Student: The target is the MOSC domain-containing protein from unclassified Nocardioides, and the binder is a nanobody. Numbering simply runs along each chain as shown.
Target sequence: MPQFAFDIADVVDLGDDHEGITLIGPPIGTSGGLEIGDTLLVPTVEGDHTPCECVGFPLVDLGPERASWVRVSVGGVMLDEVLVGARATRQA
Starting nanobody: QVQLVESGGGVVQPGRSLRLSCAASGSISDISVIGWYRQAPGKQRELVASIHISKERTNYADSVKGRFTISRDNSKNTMYLQMNSLKPEDTAVYYCYAVIIPVGTTGAKSQVTYWGQGTQVTVSS

Modelled complex:
């Protein structure tokens, strides 16, 4: 089975009406997909990976050239812990 | 606005020590994580050490544990990397980095990461 993955380009906290923090980035040529309740392995600024629960897929307008980018909200990691520029992968 | 300036790199023999400094200036009250990465020729940039300020947590790469120590002096807004028992494998450009979460904003928030220019460390006989 292909593993769902994307490179994290941005990390945002969308505020009070949104659960978790939102990871944004280009998909890595995968058809596997991601569902609420899935576990993502999120790279951290401390050089490890943290398992995080997918909690939502917010509608974030990134402009036409980034329309296909992943927008996934996760619990279990803080905004300042995510390593931007590294790859998040769904845990099998 | 945050500027990071590294210093203290150089050429040393194996077994010797170096101390790197990273001076932070600008809007530094918002710094949330600060640390060091390194990049050797032909390799990807890798973590060396970090401090998560609010959690008061220090982390080290396995390859440097017991030999390197990260610390900071809050009165001078300066972070240090003490590198003892240096090995040829430690040869790399060392980068200071800082993660900022802007304080006092409402609505959506992002992190911003700043990198220094890098300082060369070469360990050879």
């Amino acid at each position: 089975m292909p593993q769902f993955a994307f490179d994290i380009a941005d990390v945002v906290d969308l505020g009070d009406d949104h659960e978790g923090i939102t990871l944004i980035g280009p998909p890595i040529g995968t058809s596997g997909g991601l569902e609420i309740g899935d576990t993502l392995l999120v790279p951290t600024v401390e050089g490890d990976h943290t398992p995080c629960e997918c909690v939502g897929f917010p509608l974030v307008d990134l402009g036409p050239e980034r329309a296909s980018w992943v927008r996934v909200s996760v619990g279990g990691v803080m905004l300042d812990e995510v390593l931007v520029g590294a790859r998040a992968t769904r845990q099998a | 606005q945050v500027q990071l300036v590294e210093s203290g790199g150089g050429v040393v023999q194996p077994g010797r020590s170096l101390r790197l400094s990273c001076a932070a200036s600008g809007s530094i009250s918002d710094i949330s994580v600060i640390g060091w990465y390194r990049q050797a020729p032909g390799k990807q940039r890798e973590l060396v050490a970090s401090i998560h300020i609010s959690k008061e947590r220090t982390n080290y790469a396995d390859s440097v544990k017991g030999r390197f120590t990260i610390s900071r002096d809050n009165s001078k807004n300066t972070m240090y990397l003490q590198m003892n028992s240096l090995k040829p494998e430690d040869t790399a450009v060392y980068y200071c980095y800082a993660v900022i979460i802007p304080v006092g904003t409402t609505g959506a928030k992002s992190q911003v990461t700043y990198w220094g220019q890098g300082t060369q460390v070469t360990v050879s006989s």
Structures and binding changes alike come from a prediction model; nothing here was measured in the lab. The first candidate carries one edit, S32V. What does Ser32 do beforehand?

Tutor: Ser32, in CDR1, hydrogen-bonds to the target's Asp80 and rests against it. The edit is predicted to weaken binding, so the starting design stays the best. The model gives no reliable placement for Val32, but valine has no hydroxyl to hydrogen-bond with Asp80, which probably explains the loss.

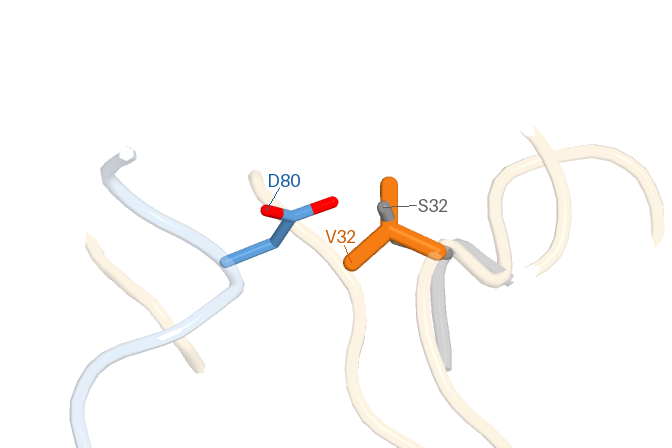
S32V at the target's Asp80, with the old side chain gray, the new one orange, the target's residues blue, and the variant laid onto the earlier design's pose. Only one of the repeated predictions is pictured each time, with dashes for its possible hydrogen bonds; the text follows the consensus of the predictions, so the two can differ.

Student: Next come H52N, N59L, I101V and S110T together. What is at stake?

Tutor: His52 hydrogen-bonds to Asp80. Asn59's side chain hydrogen-bonds to the backbone of the target's Glu46. Ile101 sits against Leu79 and Asp80, while Ser110 only grazes the surface near Val11. Predicted affinity is lower, and the best design so far is unchanged. The new contacts can't be read with confidence. Leucine at 59 can't replace the lost side-chain hydrogen bond, a plausible part of the cost, though the four edits aren't separated.

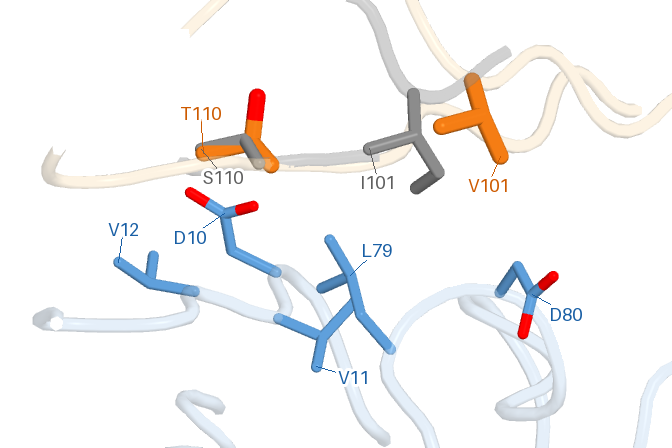
S110T and I101V, with the target's Asp10, Val11, Val12, Leu79 and Asp80.

Student: What about V99L, S110T and Q111E on that same design?

Tutor: Val99 touches Asp80, and Ser110 makes only slight contact. Gln111's side chain hydrogen-bonds to the backbone of Leu79 and Val82 and also lies against Leu79 and Val84. Together the edits are predicted to be deleterious, and none is kept. The new pose is uncertain. One likely factor is that Glu111 brings a negative charge to a target surface already rich in acids.

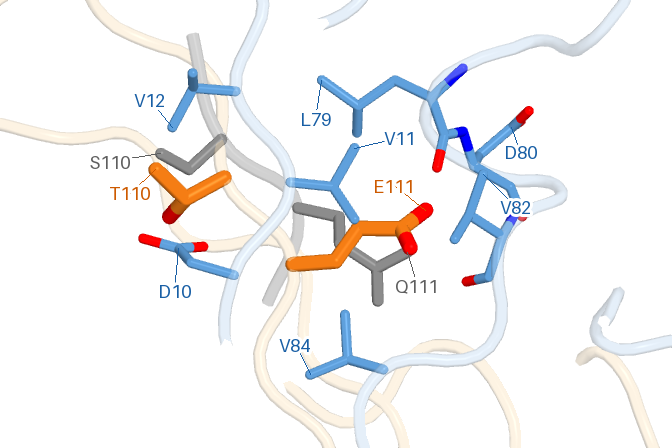
Q111E and S110T, with the target's Asp10, Val11, Val12, Leu79, Asp80, Val82 and Val84.

Student: The next candidate has R57K, I101K, G107N and S110I.

Tutor: Arg57 forms salt bridges with Glu46 and Glu81, and Ile101 covers Leu79 and Asp80. Gly107 and Ser110 are marginal. The model predicts a loss, so the best design so far stands. It doesn't place the new side chains reliably. Lys57 keeps the positive charge, so the trouble may lie more with Lys101, a charged residue where a greasy one met Leu79.

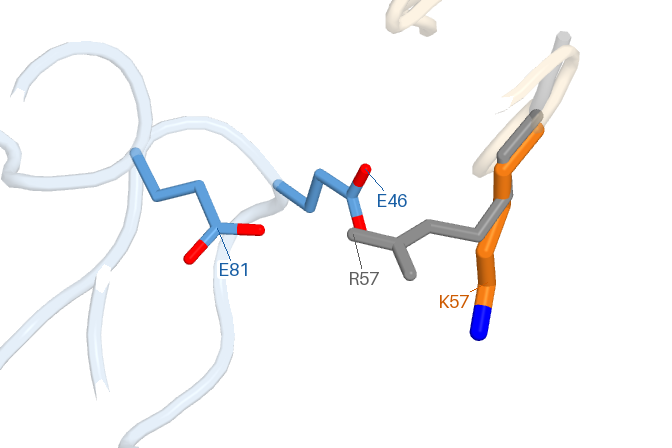
R57K near the target's Glu46 and Glu81, with the variant laid onto the earlier design's pose.

Student: And H52D, N59L and S110G?

Tutor: These positions are familiar: His52 bonds to Asp80, Asn59 to the backbone of Glu46, and Ser110 has only a light touch. This set, too, is predicted to weaken binding and is dropped. The variant's contacts are unclear, but Asp52 would put a negative charge near Asp80, and like charges repel.

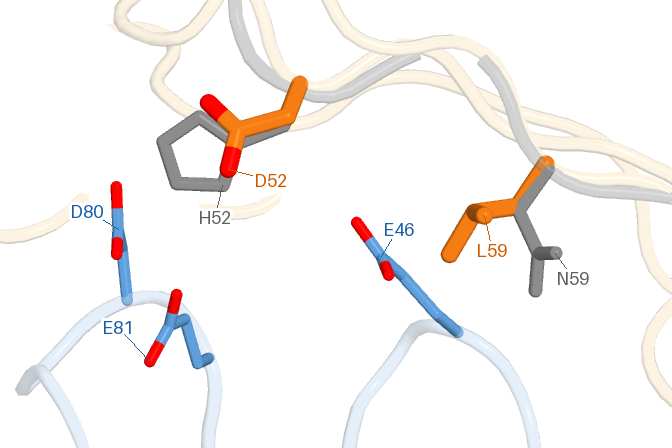
N59L and H52D near the target's Glu46, Asp80 and Glu81, with the variant laid onto the earlier design's pose.

Student: Now a single edit, V33T. The two side chains are almost the same size.

Tutor: They are, and Val33 in CDR1 lies against Val45 and Asp80. Even so, the edit is predicted to be deleterious, and valine stays. No dependable pose shows what Thr33 touches. Threonine is more polar, so it probably suits Val45 less well.

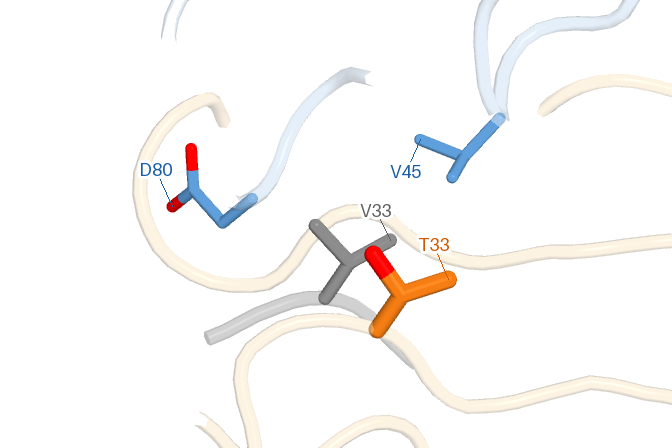
V33T beside the target's Val45 and Asp80.

Student: Another single edit: T113L, near the end of CDR3.

Tutor: Thr113 has no steady contact with the target. Here the model predicts a large gain in binding, and T113L is carried forward. Leu113 now reaches Val84, and Val99 also meets Val45, although Gln111 loses its contact with Val84. The likely reason is that a larger, greasier side chain suits Val84. Because the edit is alone, the predicted gain belongs to it.

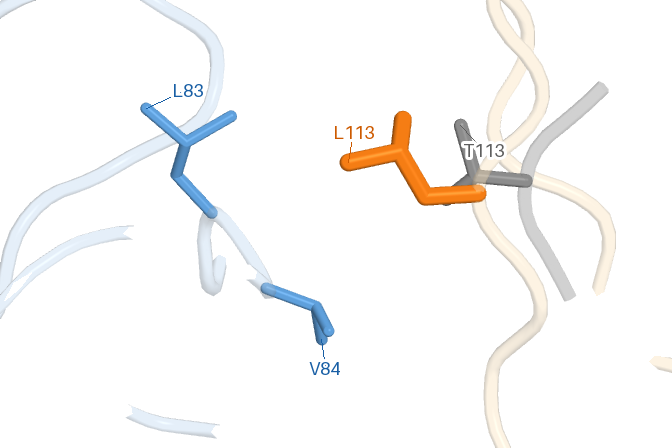
T113L, with the target's Leu83 and Val84.

Student: On that new best, the candidate has S32N, S50H, V99T and I101F.

Tutor: Ser32 bonds to Asp80, and Ser50 just brushes Glu46. Val99 touches Val45 and Asp80, and Ile101 covers Leu79 and Asp80. Predicted affinity is much lower, so all four are rejected. The new arrangement isn't resolved. Threonine at 99 is more polar against Val45, which may contribute, but the edits can't be told apart.

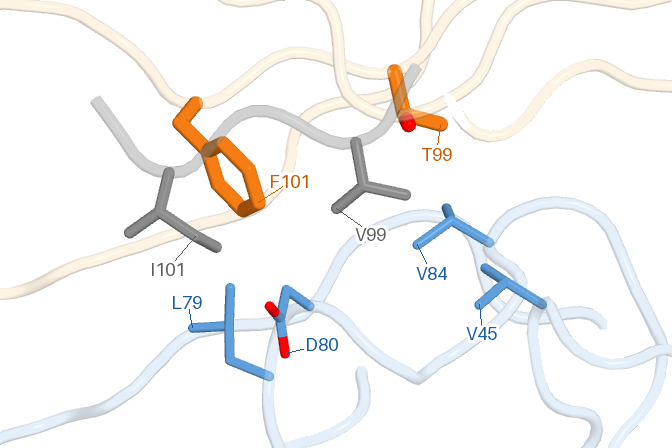
I101F and V99T, with the target's Val45, Leu79, Asp80 and Val84.

Student: Then G104S, T106S, S110R and L113H.

Tutor: Gly104 and Thr106 have no steady contact, Ser110 has a faint one, and Leu113 meets Val84. The combination is predicted to weaken binding, so Leu113 and the rest stay. Yet Arg110 gains a salt bridge with Asp10 and contact with Val12. His113 still touches Val84, while Val99 loses Val45 and Gln111 loses Val11. Histidine is more polar than leucine, which may make it a poorer partner for Val84.

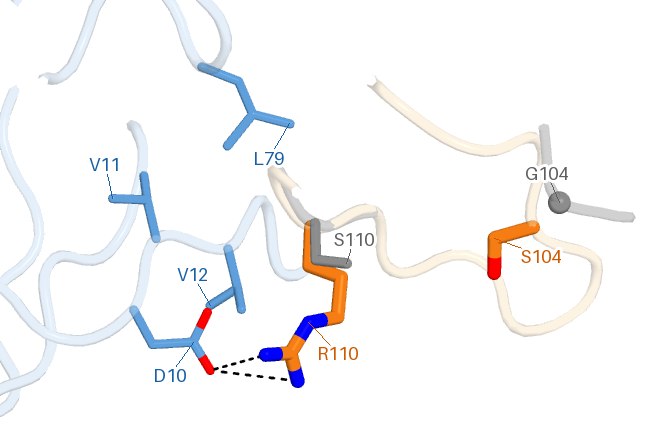
S110R and G104S, with the target's Asp10, Val11, Val12 and Leu79.

Student: S110R appears again, this time with H52F, P102T and Q111N.

Tutor: His52 bonds to Asp80, Pro102 has no steady contact, and Ser110 has little. Gln111 pairs backbone to backbone with Val11, and its side chain bonds to the backbone of Leu79 and Val82. This candidate is predicted to strengthen binding by a wide margin, and all four edits are carried forward. Phe52 spreads over Val45, Glu46, Asp80 and Glu81. Arg110 forms its salt bridge with Asp10, and Asn111 keeps its hydrogen bonds and adds contact with Val84. Val99 loses Val45. The broad aromatic surface and the new charge pair probably both help, but the credit can't be divided.

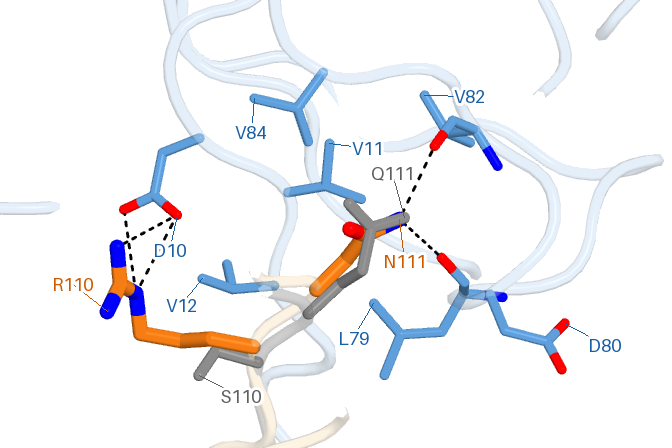
Q111N and S110R, with the target's Asp10, Val11, Val12, Leu79, Asp80, Val82 and Val84.

Student: Next, S32E, R57N and I101L.

Tutor: Ser32 bonds to Asp80, Arg57 bridges Glu46 and Glu81, and Ile101 lies on Leu79 and Asp80. A large predicted loss follows, and the best design so far holds. The contacts are uncertain, but the charges point one way: Glu32 adds a negative charge near Asp80, and Asn57 removes a positive one near two glutamates.

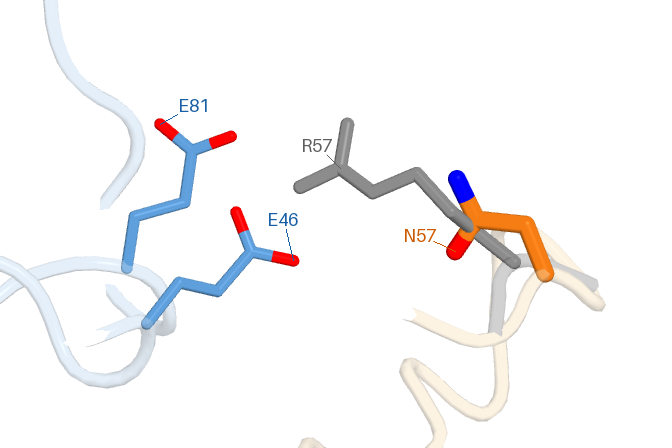
R57N near the target's Glu46 and Glu81, with the variant laid onto the earlier design's pose.

Student: What happens with Y97W, K109W and N111V?

Tutor: Tyr97's side chain hydrogen-bonds to the backbone of Val45, and Lys109 pairs backbone to backbone with Asp13. Asn111 has the bonds to Val11, Leu79 and Val82 we just saw. The trio is predicted to be strongly deleterious and isn't kept. There is no trustworthy pose, though valine's side chain can't hydrogen-bond to Leu79 and Val82 as asparagine's does.

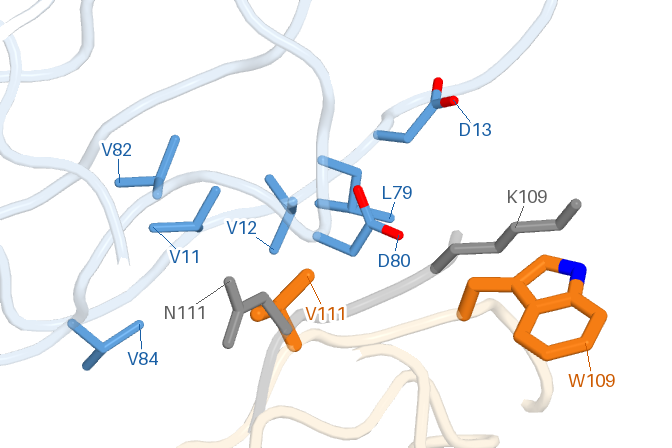
N111V and K109W, with the target's Val11, Val12, Asp13, Leu79, Asp80, Val82 and Val84, and the variant laid onto the earlier design's pose.

Student: Now I34V, K55R and A108I.

Tutor: Ile34 has no steady contact with the target. Lys55 forms salt bridges with Asp80 and Glu81, and Ala108 makes slight contact with Asp13. Predicted affinity is higher, and all three edits are carried forward. Arg55 keeps only the Asp80 bridge, while Ile108 now meets Val12 and Leu14. That extra greasy contact is the likeliest source of the gain, though no variant isolates it.

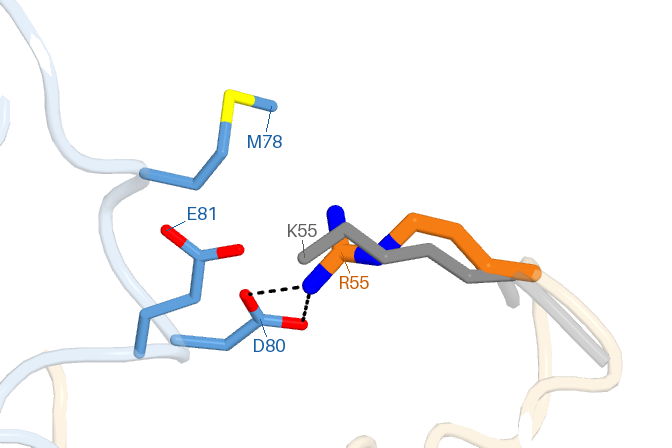
K55R, with the target's Met78, Asp80 and Glu81.

Student: On this design, S32T, I101F, N111S and L113Y.

Tutor: Ser32 bonds to Asp80, Ile101 covers Leu79 and Asp80, Asn111 holds its hydrogen bonds, and Leu113 meets Val84. The set is predicted to weaken binding severely and is dropped. Its contacts can't be trusted. Serine's side chain is shorter than asparagine's, so Ser111 may not reach the same partners.

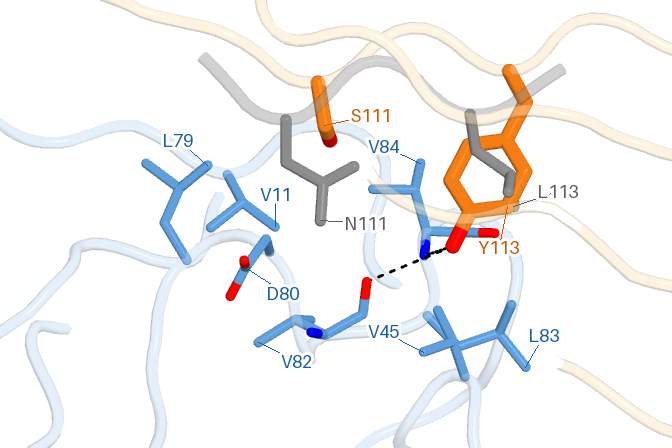
N111S and L113Y, with the target's Val11, Val45, Leu79, Asp80, Val82, Leu83 and Val84.

Student: S32T returns with V33I, R55L and R110K. Those look mild, apart from R55L.

Tutor: Ser32 bonds to Asp80, Val33 touches it, Arg55 bridges to it, and Arg110 bridges to Asp10. The model predicts a large loss, and nothing is kept. Thr32 and Lys110 retain their bonds, and Ile33 even adds Val45. Leu55, however, has no steady contact, Ser50 loses its hydrogen bond to Glu46, and Phe52 loses Asp80. Removing the positive charge at 55 is the likeliest culprit.

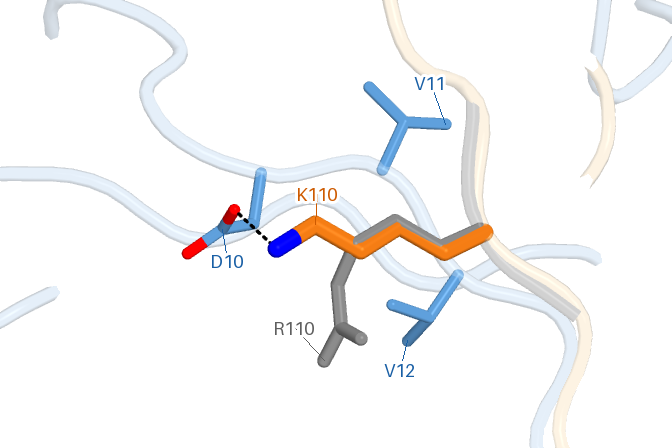
R110K, with the target's Asp10, Val11 and Val12.

Student: And R57Y, V99R and I108V?

Tutor: Arg57 bridges Glu46 and Glu81, Val99 touches Asp80, and Ile108 meets Val12 and Leu14. Together they are predicted to be highly deleterious, so the best design so far remains. The new contacts are unresolved. Arg99 adds a positive charge near Asp80, but that evidently doesn't rescue the set. Tyr57 gives up the charge facing two glutamates, a probable cost.

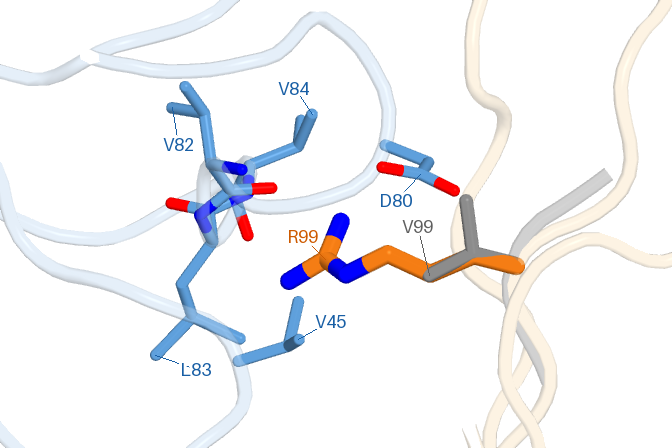
V99R, with the target's Val45, Asp80, Val82, Leu83 and Val84, and the variant laid onto the earlier design's pose.

Student: Now S50L, F52H and Y97H.

Tutor: Ser50 hydrogen-bonds to Glu46, Phe52 covers Val45, Glu46, Asp80 and Glu81, and Tyr97 bonds to the backbone of Val45. Binding is predicted to be weaker, and the three are rejected. Leu50 does touch Val45 and Glu46, and Arg55 gains Glu81. But His52 reaches only Glu46, His97 has no steady contact, and Tyr37 loses Val45. The smaller histidines probably cover less of the target.

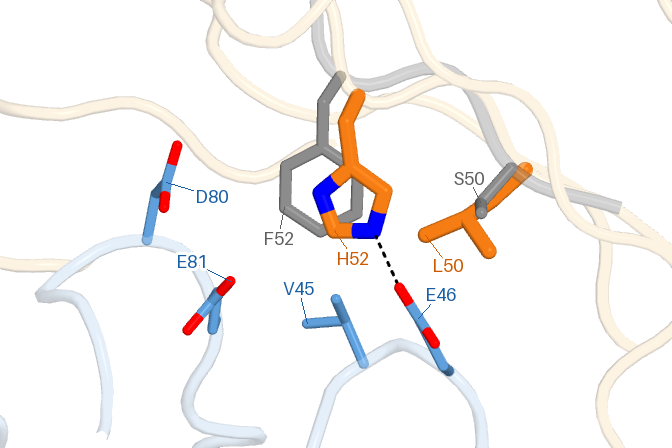
F52H and S50L, with the target's Val45, Glu46, Asp80 and Glu81.

Student: Which design finishes on top?

Tutor: The one carrying T113L, H52F, P102T, S110R, Q111N, I34V, K55R and A108I. It is predicted to bind far more strongly than the start, with a confidently modelled interface.
Final nanobody: QVQLVESGGGVVQPGRSLRLSCAASGSISDISVVGWYRQAPGKQRELVASIFISRERTNYADSVKGRFTISRDNSKNTMYLQMNSLKPEDTAVYYCYAVIITVGTTGIKRNVLYWGQGTQVTVSS

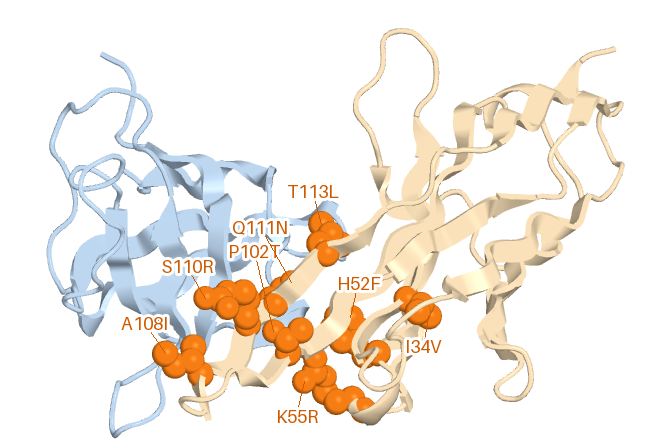
The whole final complex, with the target pale blue, the binder pale orange, and the side chains that differ from the start shown as orange spheres.

Student: So what does this target want from a binder?

Tutor: The predictions favor matching its acids and its greasy patches separately. For the acids, they favor positive side chains at 55 and 57, facing Asp80, Glu46 and Glu81, and at 110, facing Asp10. Arg110 also appears in a losing set, so it isn't sufficient alone. Ser32 is best left as it is: S32V alone is predicted to hurt, and every other change there came in a losing group.

For the greasy patches, they favor leucine at 113 against Val84, the clearest lesson because that edit was tested alone. Valine at 33 beats threonine in a direct test. Phenylalanine at 52 and isoleucine at 108 arrived in winning groups, so their own shares are unknown. Val99 and Ile101 are best kept, since every set that changed them lost.

Polar side chains still matter where they hydrogen-bond to the target's backbone: Tyr97 to Val45, and Asn111 to Leu79 and Val82. Asn59 also bonds at Glu46, and both sets with leucine there lost. What to avoid, then, is negative charge near Asp80, loss of positive charge near the glutamates, and greasy replacements for these hydrogen-bonding residues. Most of that rests on grouped edits, so single-edit tests would be the way to firm it up.